Side-chain replacements in a minibinder against a DUF6922 protein

The target is a bacterial DUF6922 domain-containing protein.

Target sequence: MAGSSYHGIAMTEQIESKVRNDMKLPEFLFPLFWEYYPETIDIVKHAGPIMDRIMERGSWASMLWLRRTYSKDQLVSFLEKRGNRILPSRELNYWALISGIPPEKRQKWLEKARGRHHVWRGRHSH

Starting binder sequence: QHPEDYLSPEDQRSYLEEGQRVFAAGADPAEVLEQAEDFFALQRGVMSPELRREVEAFLARLRAAA

Here is the predicted structure of the unmutated complex.
């Protein structure tokens, strides 16, 4: 026990406890963020990583939460700055559509996304 | 034209079933409806007629409950 010293993690969490409870990630989302300390995630500070992970891998409930938590402007900003470069075409198609990205821009983004994810696998890419 | 831009038929059905579960678990019908309408509007052109009928039945149920 003594060698565990993982009071350090508890102390880090105490230091970060200045984050208000309403800024914390809901517990049902913790499995999606298993690589982090989900209790320390700040919805405001970490909005980019949260949108990234949920848009790529979110379930129905997590997608619903995302739409309630961030404004359309925040979703657009994420897509313009980062999402269009990293999301697979399937997820980008949906999130760009519901965020109101103009159809021509969405199609240009999708064309690039398909090019990023075209990988030789010994069969059709479609 | 580009099927990778859309869900597979299996994933379309899984998404419908998950939405039905979320509704049955007590989620606000209006919120479920909005997400379902947006999602299935995108998939409409690539859905089978059978799945489309099931989706429309679900949306009608949501509208009645909303």
């Amino acid at each position: 026990m003594a060698g565990s010293s993982y009071h350090g993690i508890a102390m880090t969490e105490q230091i970060e406890s200045k984050v208000r409870n309403d800024m914390k990630l809901p517990e049902f989302l913790f499995p999606l963020f298993w690589e982090y300390y989900p209790e320390t995630i700040d919805i405001v500070k970490h909005a980019g990583p949260i949108m990234d992970r949920i848009m790529e891998r979110g379930s129905w409930a997590s997608m619903l939460w995302l739409r309630r938590t961030y404004s359309k402007d925040q979703l657009v900003s994420f897509l313009e700055k980062r999402g269009n470069r990293i999301l697979p075409s399937r997820e980008l198609n949906y999130w760009a559509l519901i965020s109101g990205i103009p159809p021509e821009k969405r199609q240009k983004w999708l064309e690039k996304a398909r090019g990023r994810h075209h990988v030789w696998r010994g069969r059709h890419s479609h | 034209q580009h099927p990778e831009d859309y869900l597979s038929p299996e994933d379309q059905r899984s998404y419908l079933e998950e939405g039905q579960r979320v509704f049955a678990a007590g989620a606000d019908p209006a919120e479920v409806l909005e997400q379902a309408e947006d999602f299935f509007a995108l998939q409409r052109g690539v859905m089978s007629p059978e799945l489309r009928r099931e989706v429309e039945a679900f949306l009608a149920r949501l509208r009645a409950a909303a």

All structures here are computer models, and every effect on binding is predicted from them, not measured.

1. What does Asp5→Tyr/Gln35→Met/Asp38→Ser do to the starting binder, our first incumbent? Asp5, in the binder's N-terminal loop, hydrogen-bonds to target Ser89 and pairs with Arg114. On binder helix 2, Gln35 hydrogen-bonds to the target backbone at Trp60 and Leu64, and Asp38 pairs with target Arg67. Result: Predicted affinity decreases sharply, and the incumbent stays. The new side chains still touch the target, but those hydrogen bonds and salt bridges are gone. Packing probably cannot substitute for them, though no single replacement can be blamed.

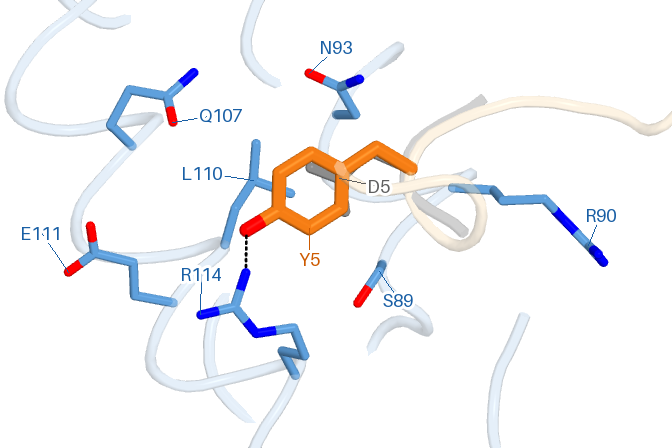
Asp5→Tyr near target Ser89, Asn93, Leu110 and Arg114, with the old side chain gray, the new one orange and target residues blue. These views use one predicted model apiece and draw its polar contacts as dashes; the text follows the consensus of the predictions, so the two can differ.

2. How does Glu31→Asp/Phe40→Tyr/Ala41→Leu fare on helix 2? Glu31 forms a salt bridge with target Arg68, while the other two have no lasting contact. Result: The modelled interface improves, and this mutant becomes the incumbent. Asp31 keeps the bridge and also rests against target Leu64 and Arg68. Leu41 reaches target Leu97, although binder Phe39 loosens from target Tyr94. The added packing may account for the gain, but the replacements are not tested separately.

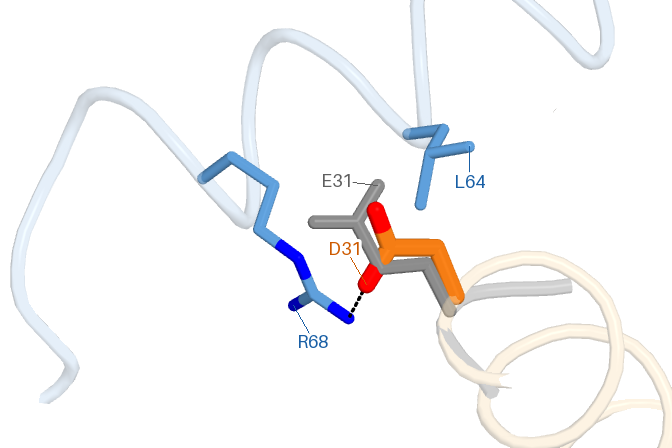
Glu31→Asp beside target Leu64 and Arg68.

3. What follows from His2→Arg/Tyr6→Leu/Glu17→Ala? In the loop, His2 lies against target Arg114, and Tyr6 grazes target Arg90 and Asn93. Glu17, on helix 1, has no regular target partner. Result: Predicted affinity is essentially unchanged, so the incumbent remains. Arg2 still meets target Arg114 but brings like charges together, and binder Val22 gains contact with target Ala61. These effects may be small or may cancel.

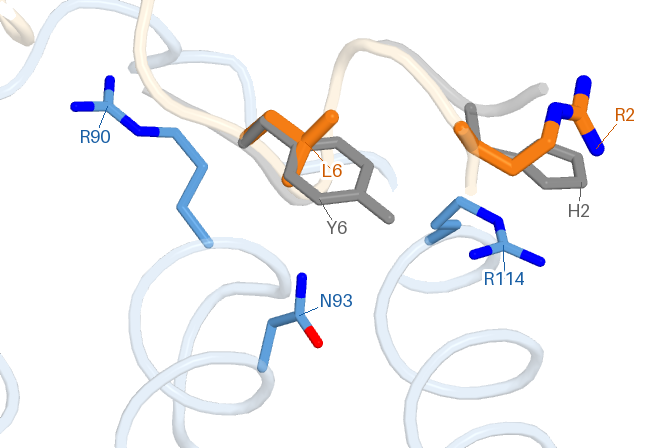
His2→Arg/Tyr6→Leu with target Arg90, Asn93 and Arg114.

4. What is the effect of Tyr15→Arg on helix 1? Tyr15 sits against target Trp60 and Met63, and its backbone hydrogen-bonds to that tryptophan. Result: The replacement is expected to enhance affinity and is carried forward. Arg15 retains only the packing against target Trp60, and binder Asp31 loses some contact with target Arg68. Arginine can lie favorably over an aromatic ring, but the contacts themselves do not explain the gain.

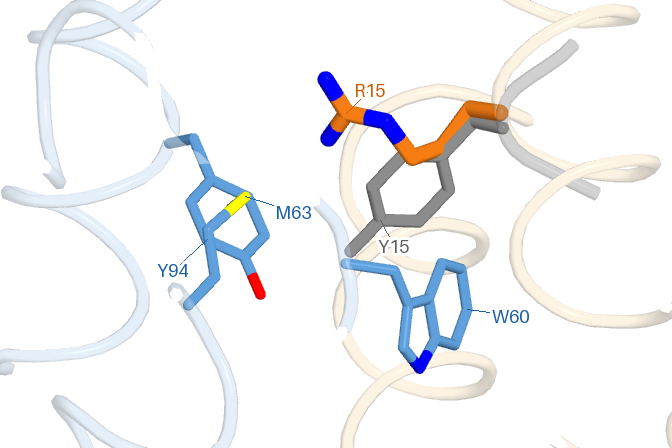
Tyr15→Arg among target Trp60, Met63 and Tyr94.

5. How does the loop respond to Tyr6→Glu? Tyr6 only brushes target Arg90 and Asn93. Result: The modelled interface deteriorates greatly, and Tyr6 stays. Glu6 makes the same faint contacts. Elsewhere, binder Leu42 loses target Asn93 while a little packing is gained, none of which explains so large a drop. Since leucine is tolerated in mutant 3, the loop may need a bulky, largely nonpolar residue here to hold its shape.

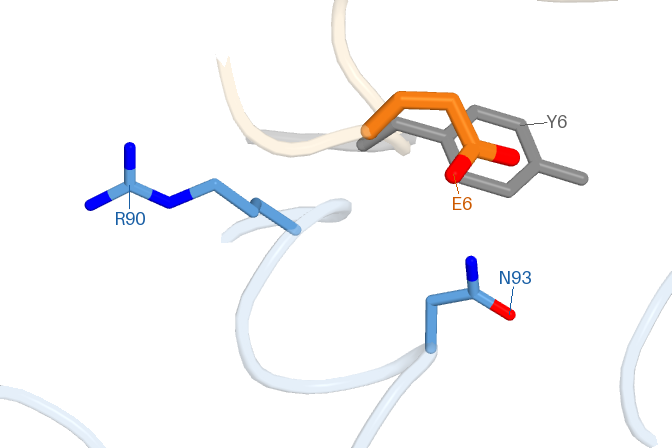
Tyr6→Glu next to target Arg90 and Asn93.

6. What happens with His2→Glu/Asp5→Asn/Tyr6→Thr? In the incumbent, His2 hydrogen-bonds to target Arg114, Asp5 engages target Ser89, Asn93, Leu110 and Arg114, and Tyr6 lies at the edge of the interface. Result: Predicted affinity decreases steeply, and the mutant is dropped. It has no reliable modelled position on the target, so its contacts are unknown. Losing the charge of Asp5 or the bulk of Tyr6 could each contribute.

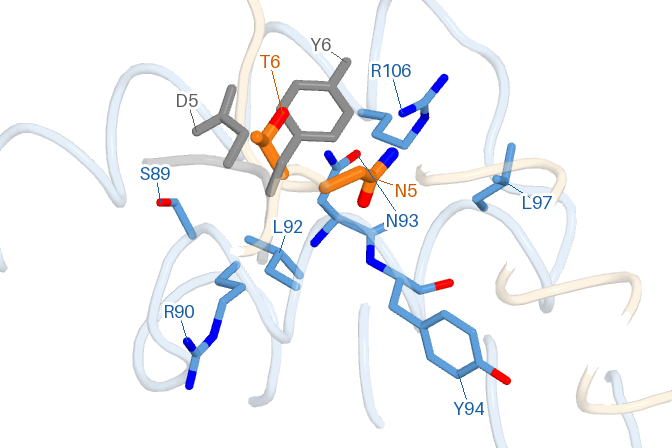
Asp5→Asn/Tyr6→Thr overlaid on the incumbent's pose, near target Ser89, Arg90 and Asn93.

7. Where does Glu4→Asp/Arg15→Glu/Phe39→His lead? Glu4 touches target Arg114 and bonds through its own backbone to target Ser89. Arg15 leans on target Trp60, and Phe39 skims target Tyr94. Result: This combination is expected to reduce affinity greatly, and the incumbent stands. The model cannot place the binder with confidence. An acid beside target Trp60 may be unfavorable, but that cannot be separated from the other replacements.

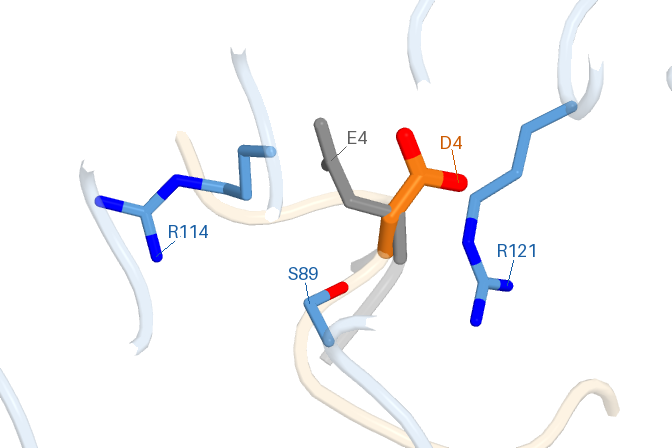
Glu4→Asp superimposed on the incumbent's pose, with target Ser89, Arg114 and Arg121.

8. What does Glu18→Phe change on helix 1? Glu18 contacts target Ser59 and Trp60 and hydrogen-bonds to the latter's backbone. Result: There is a large decrease in predicted affinity, so Glu18 is retained. Phe18 touches only target Trp60, and binder Val22 loses its contact with that residue. Backbone NH groups at the start of a helix often need an acceptor, which a carboxylate probably supplies here and a phenyl ring cannot.

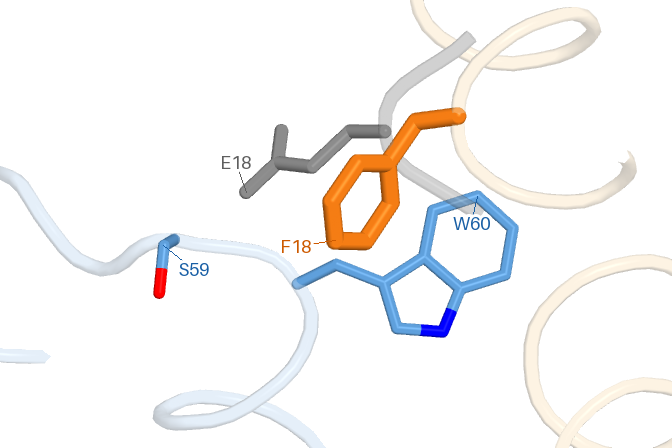
Glu18→Phe beside target Ser59 and Trp60.

9. How does Asp5→Glu/Leu7→Phe/Ala36→Gly/Leu42→Trp compare? In the loop, Asp5 bonds to target Ser89 and Arg114, and Leu7 meets target Arg90. On helix 2, Ala36 touches target Trp60, and Leu42 covers target Asn93, Tyr94 and Leu97. Result: The modelled interface deteriorates severely, and nothing is kept. Glu5 preserves the salt bridge, but both it and binder Glu4 lose their bonds to target Ser89. Gly36 scarcely reaches the target, while Phe7 and Trp42 both contact target Arg90. The larger side chains may displace the loop, though the cause is not isolated.

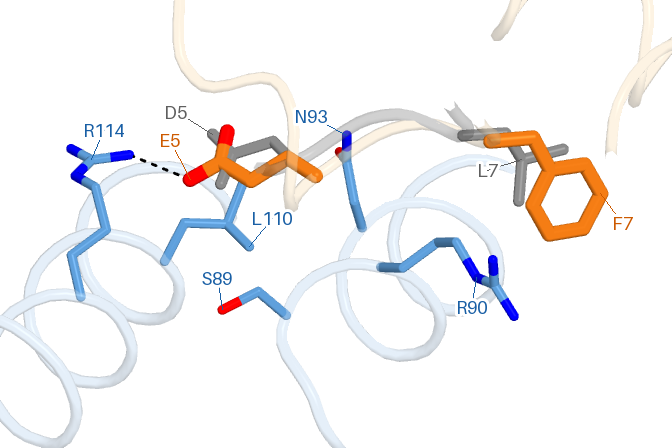
Asp5→Glu/Leu7→Phe with target Ser89, Arg90, Asn93, Leu110 and Arg114.

10. What about Leu42→Val alone? Leu42 lies across target Asn93, Tyr94 and Leu97. Result: Predicted affinity holds about level, and the incumbent is unchanged. Val42 gives up target Asn93 but keeps Tyr94 and Leu97, suggesting that a smaller aliphatic side chain is enough for this hydrophobic patch.

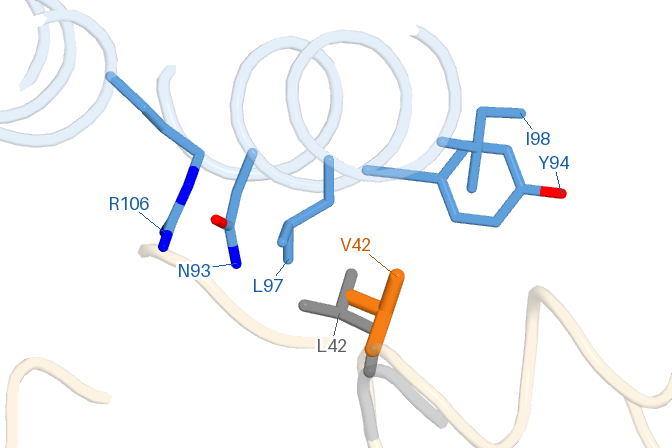
Leu42→Val facing target Asn93, Tyr94 and Leu97.

11. What comes of His2→Thr/Asp5→Tyr/Gly19→Leu/Gln35→Leu? His2 and Asp5 both bond to target Arg114, Gly19 on helix 1 just reaches target Trp60, and Gln35 bonds to the target backbone at Trp60 and Leu64. Result: A large reduction in affinity is expected, and the mutant is set aside. No dependable bound arrangement emerges. As in mutant 1, position 5 loses its charge and position 35 its polar amide, a plausible shared cause. Leu19 might also crowd the target's tryptophan.

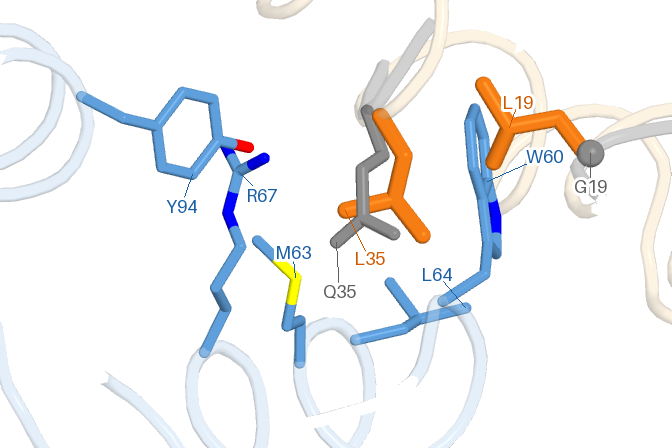
Gly19→Leu/Gln35→Leu laid onto the incumbent's pose, near target Trp60, Met63, Leu64 and Arg67.

12. How does Ser14→Arg/Arg15→Phe/Leu42→Val perform? Ser14, on helix 1, makes no persistent contact. Arg15 rests on target Trp60, and Leu42 on target Asn93, Tyr94 and Leu97. Result: The modelled interface is about as good as before, so the incumbent continues. Phe15 adds target Met63, Val42 again lets go of target Asn93, and Arg14 finds no partner. Phenylalanine appears to be a workable alternative at position 15.

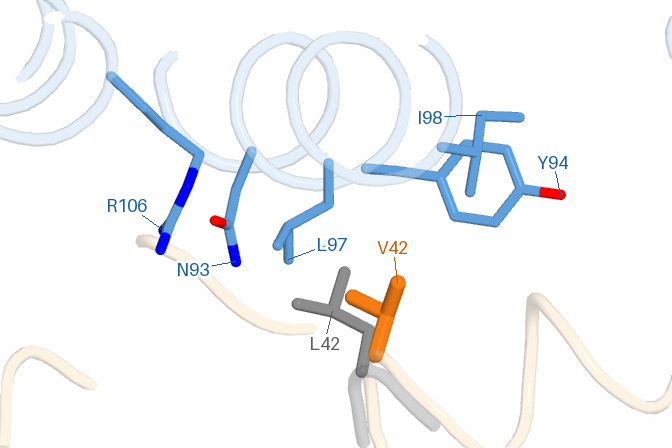
Leu42→Val with target Asn93, Tyr94, Leu97 and Ile98.

13. What does Arg15→Phe/Glu37→Arg/Leu42→Val/Gln43→Tyr do? Arg15 and Leu42 have the contacts just described, while Glu37 and Gln43, on helix 2, do not consistently reach the target. Result: Predicted affinity increases, and all four replacements enter the incumbent. Phe15 lies against target Trp60 and Met63, with a bond from its backbone to the tryptophan. Val42 holds target Tyr94 and Leu97, Tyr43 grazes target Arg90 and Tyr94, and Arg37 stays clear. Binder Asp11 loses its salt bridge to target Arg90, and binder Ala36 its contact with target Trp60. Comparison with mutant 12 points toward Arg37 or Tyr43, but their contacts offer little explanation.

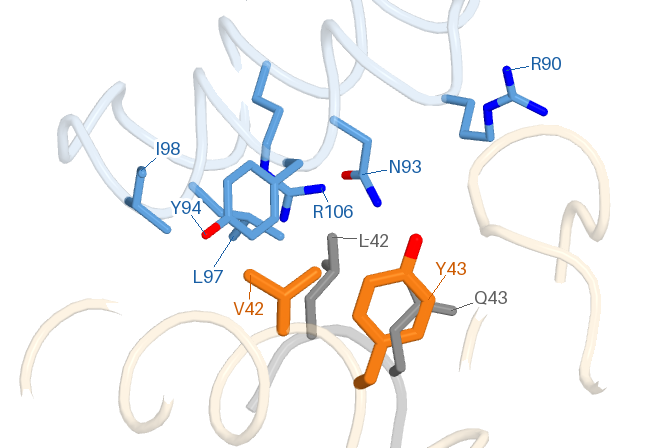
Leu42→Val/Gln43→Tyr near target Arg90, Asn93, Tyr94 and Leu97.

14. What is the outcome of Tyr6→His/Leu7→Asp/Glu18→Pro? Tyr6 lightly touches target Arg90 and Asn93, Leu7 presses against that arginine, and Glu18 bonds to the backbone of target Trp60. Result: The modelled interface deteriorates markedly, leaving the incumbent in place. Pro18 lacks the hydrogen bond, His6 and Asp7 make only glancing contact, and binder Asp5 loses its bond to target Ser89. The missing acceptor echoes mutant 8, though a disturbed loop or a proline-strained helix could also matter.

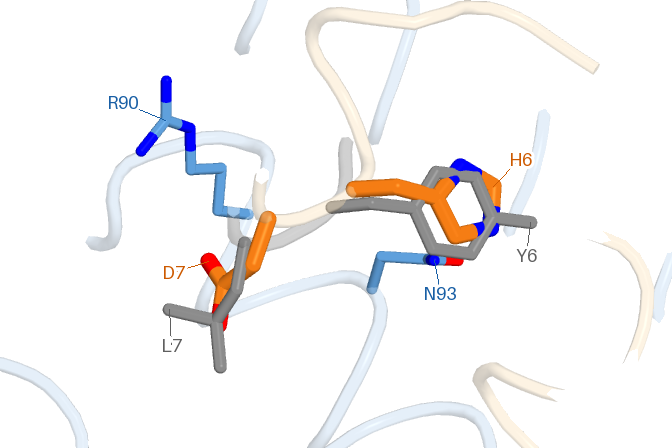
Tyr6→His/Leu7→Asp beside target Arg90 and Asn93.

15. How does Glu18→Asp/Gly19→Ala/Asp38→Gln turn out? Glu18 bonds to the backbone of target Trp60, which Gly19 hardly reaches. Asp38 pairs with target Arg67 and touches Ile98. Result: Predicted affinity decreases, and the mutant is not adopted. Asp18 keeps its bond and Ala19 meets target Trp60, but that residue loses its bond to binder Phe15 and its contact with binder Val32. Gln38 trades the salt bridge for a hydrogen bond. The lost charge pair or the rearrangement around the tryptophan may be responsible.

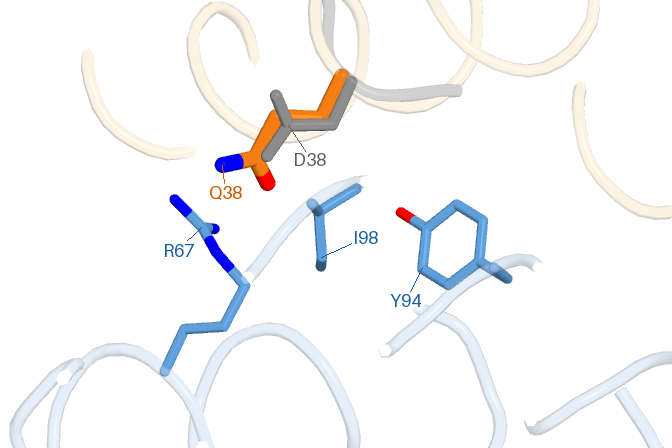
Asp38→Gln with target Arg67, Tyr94 and Ile98.

16. What does the loop make of Glu4→Tyr? Glu4 lies against target Arg114, and its backbone bonds to target Ser89. Result: Little change in affinity is expected, and Glu4 stays. Tyr4 keeps these contacts, reaches target His117 and adds a main-chain bond to the backbone of target Arg90. Binder Phe15, meanwhile, loses its bond to target Trp60. Position 4 seems to work mainly through its backbone, which would make the side chain less important.

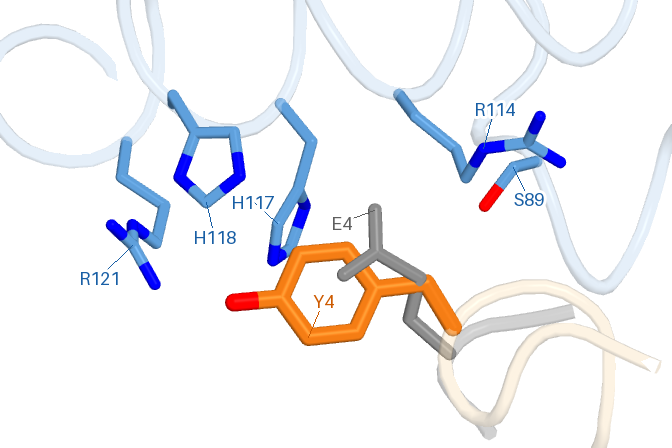
Glu4→Tyr near target Ser89, Arg114 and His117.

17. What happens with Gln35→Met/Leu41→Gln/Tyr43→Met? Gln35 bonds to the target backbone at Trp60 and Leu64, Leu41 now has no lasting contact, and Tyr43 skims target Arg90 and Tyr94. Result: These replacements are expected to reduce affinity, so the incumbent holds. Met35 preserves the packing without the hydrogen bonds. Gln41 and Met43 stay off the target, and binder Asp11 regains its bridge to target Arg90. Losing the Gln35 amide is a likely cause, consistent with mutants 1 and 11, but it is never tested alone.

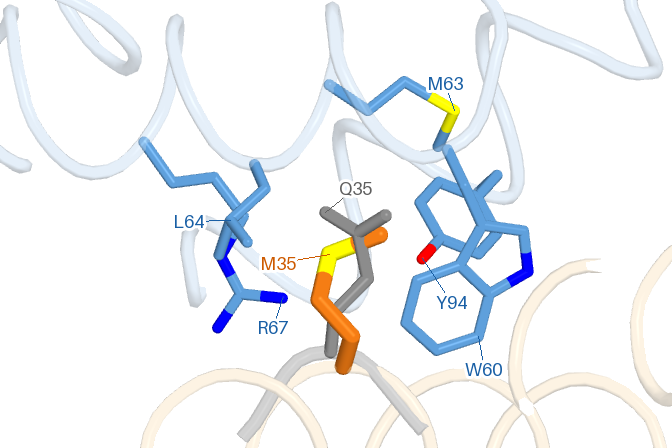
Gln35→Met among target Trp60, Met63, Leu64 and Arg67.

The best design overall is mutant 13, whose predicted affinity is far above that of the start and whose interface is modelled with confidence. It carries Tyr15→Phe/Glu31→Asp/Glu37→Arg/Phe40→Tyr/Ala41→Leu/Leu42→Val/Gln43→Tyr.

Final binder sequence: QHPEDYLSPEDQRSFLEEGQRVFAAGADPADVLEQARDFYLVYRGVMSPELRREVEAFLARLRAAA

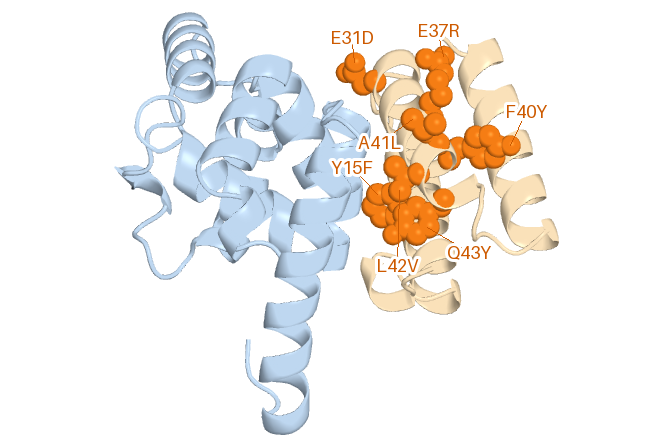
The final complex, with the target pale blue, the binder pale orange and side chains that differ from the start as orange spheres.

The predictions favor a binder that surrounds target Trp60 and hydrogen-bonds to the nearby backbone. Binder Phe15, Val22 and Val32 supply the packing, and arginine also serves at position 15. Glu18 and Gln35 supply the side-chain hydrogen bonds, with the most direct evidence for Glu18. At binder position 42, leucine or valine suits target Tyr94 and Leu97.

They also favor acids facing the target's arginines: binder Asp5 at Arg114, Asp31 at Arg68, Asp38 at Arg67, and the unvaried Glu34 between Arg67 and Arg68. Placement seems to matter more than overall charge, since glutamate at binder position 6 greatly lowers predicted affinity, whereas tyrosine or leucine is accepted there. The models argue against that acid, against nonpolar replacements at positions 18 and 35, and, on the evidence of combined mutants only, against altering Asp5 or neutralizing Asp38.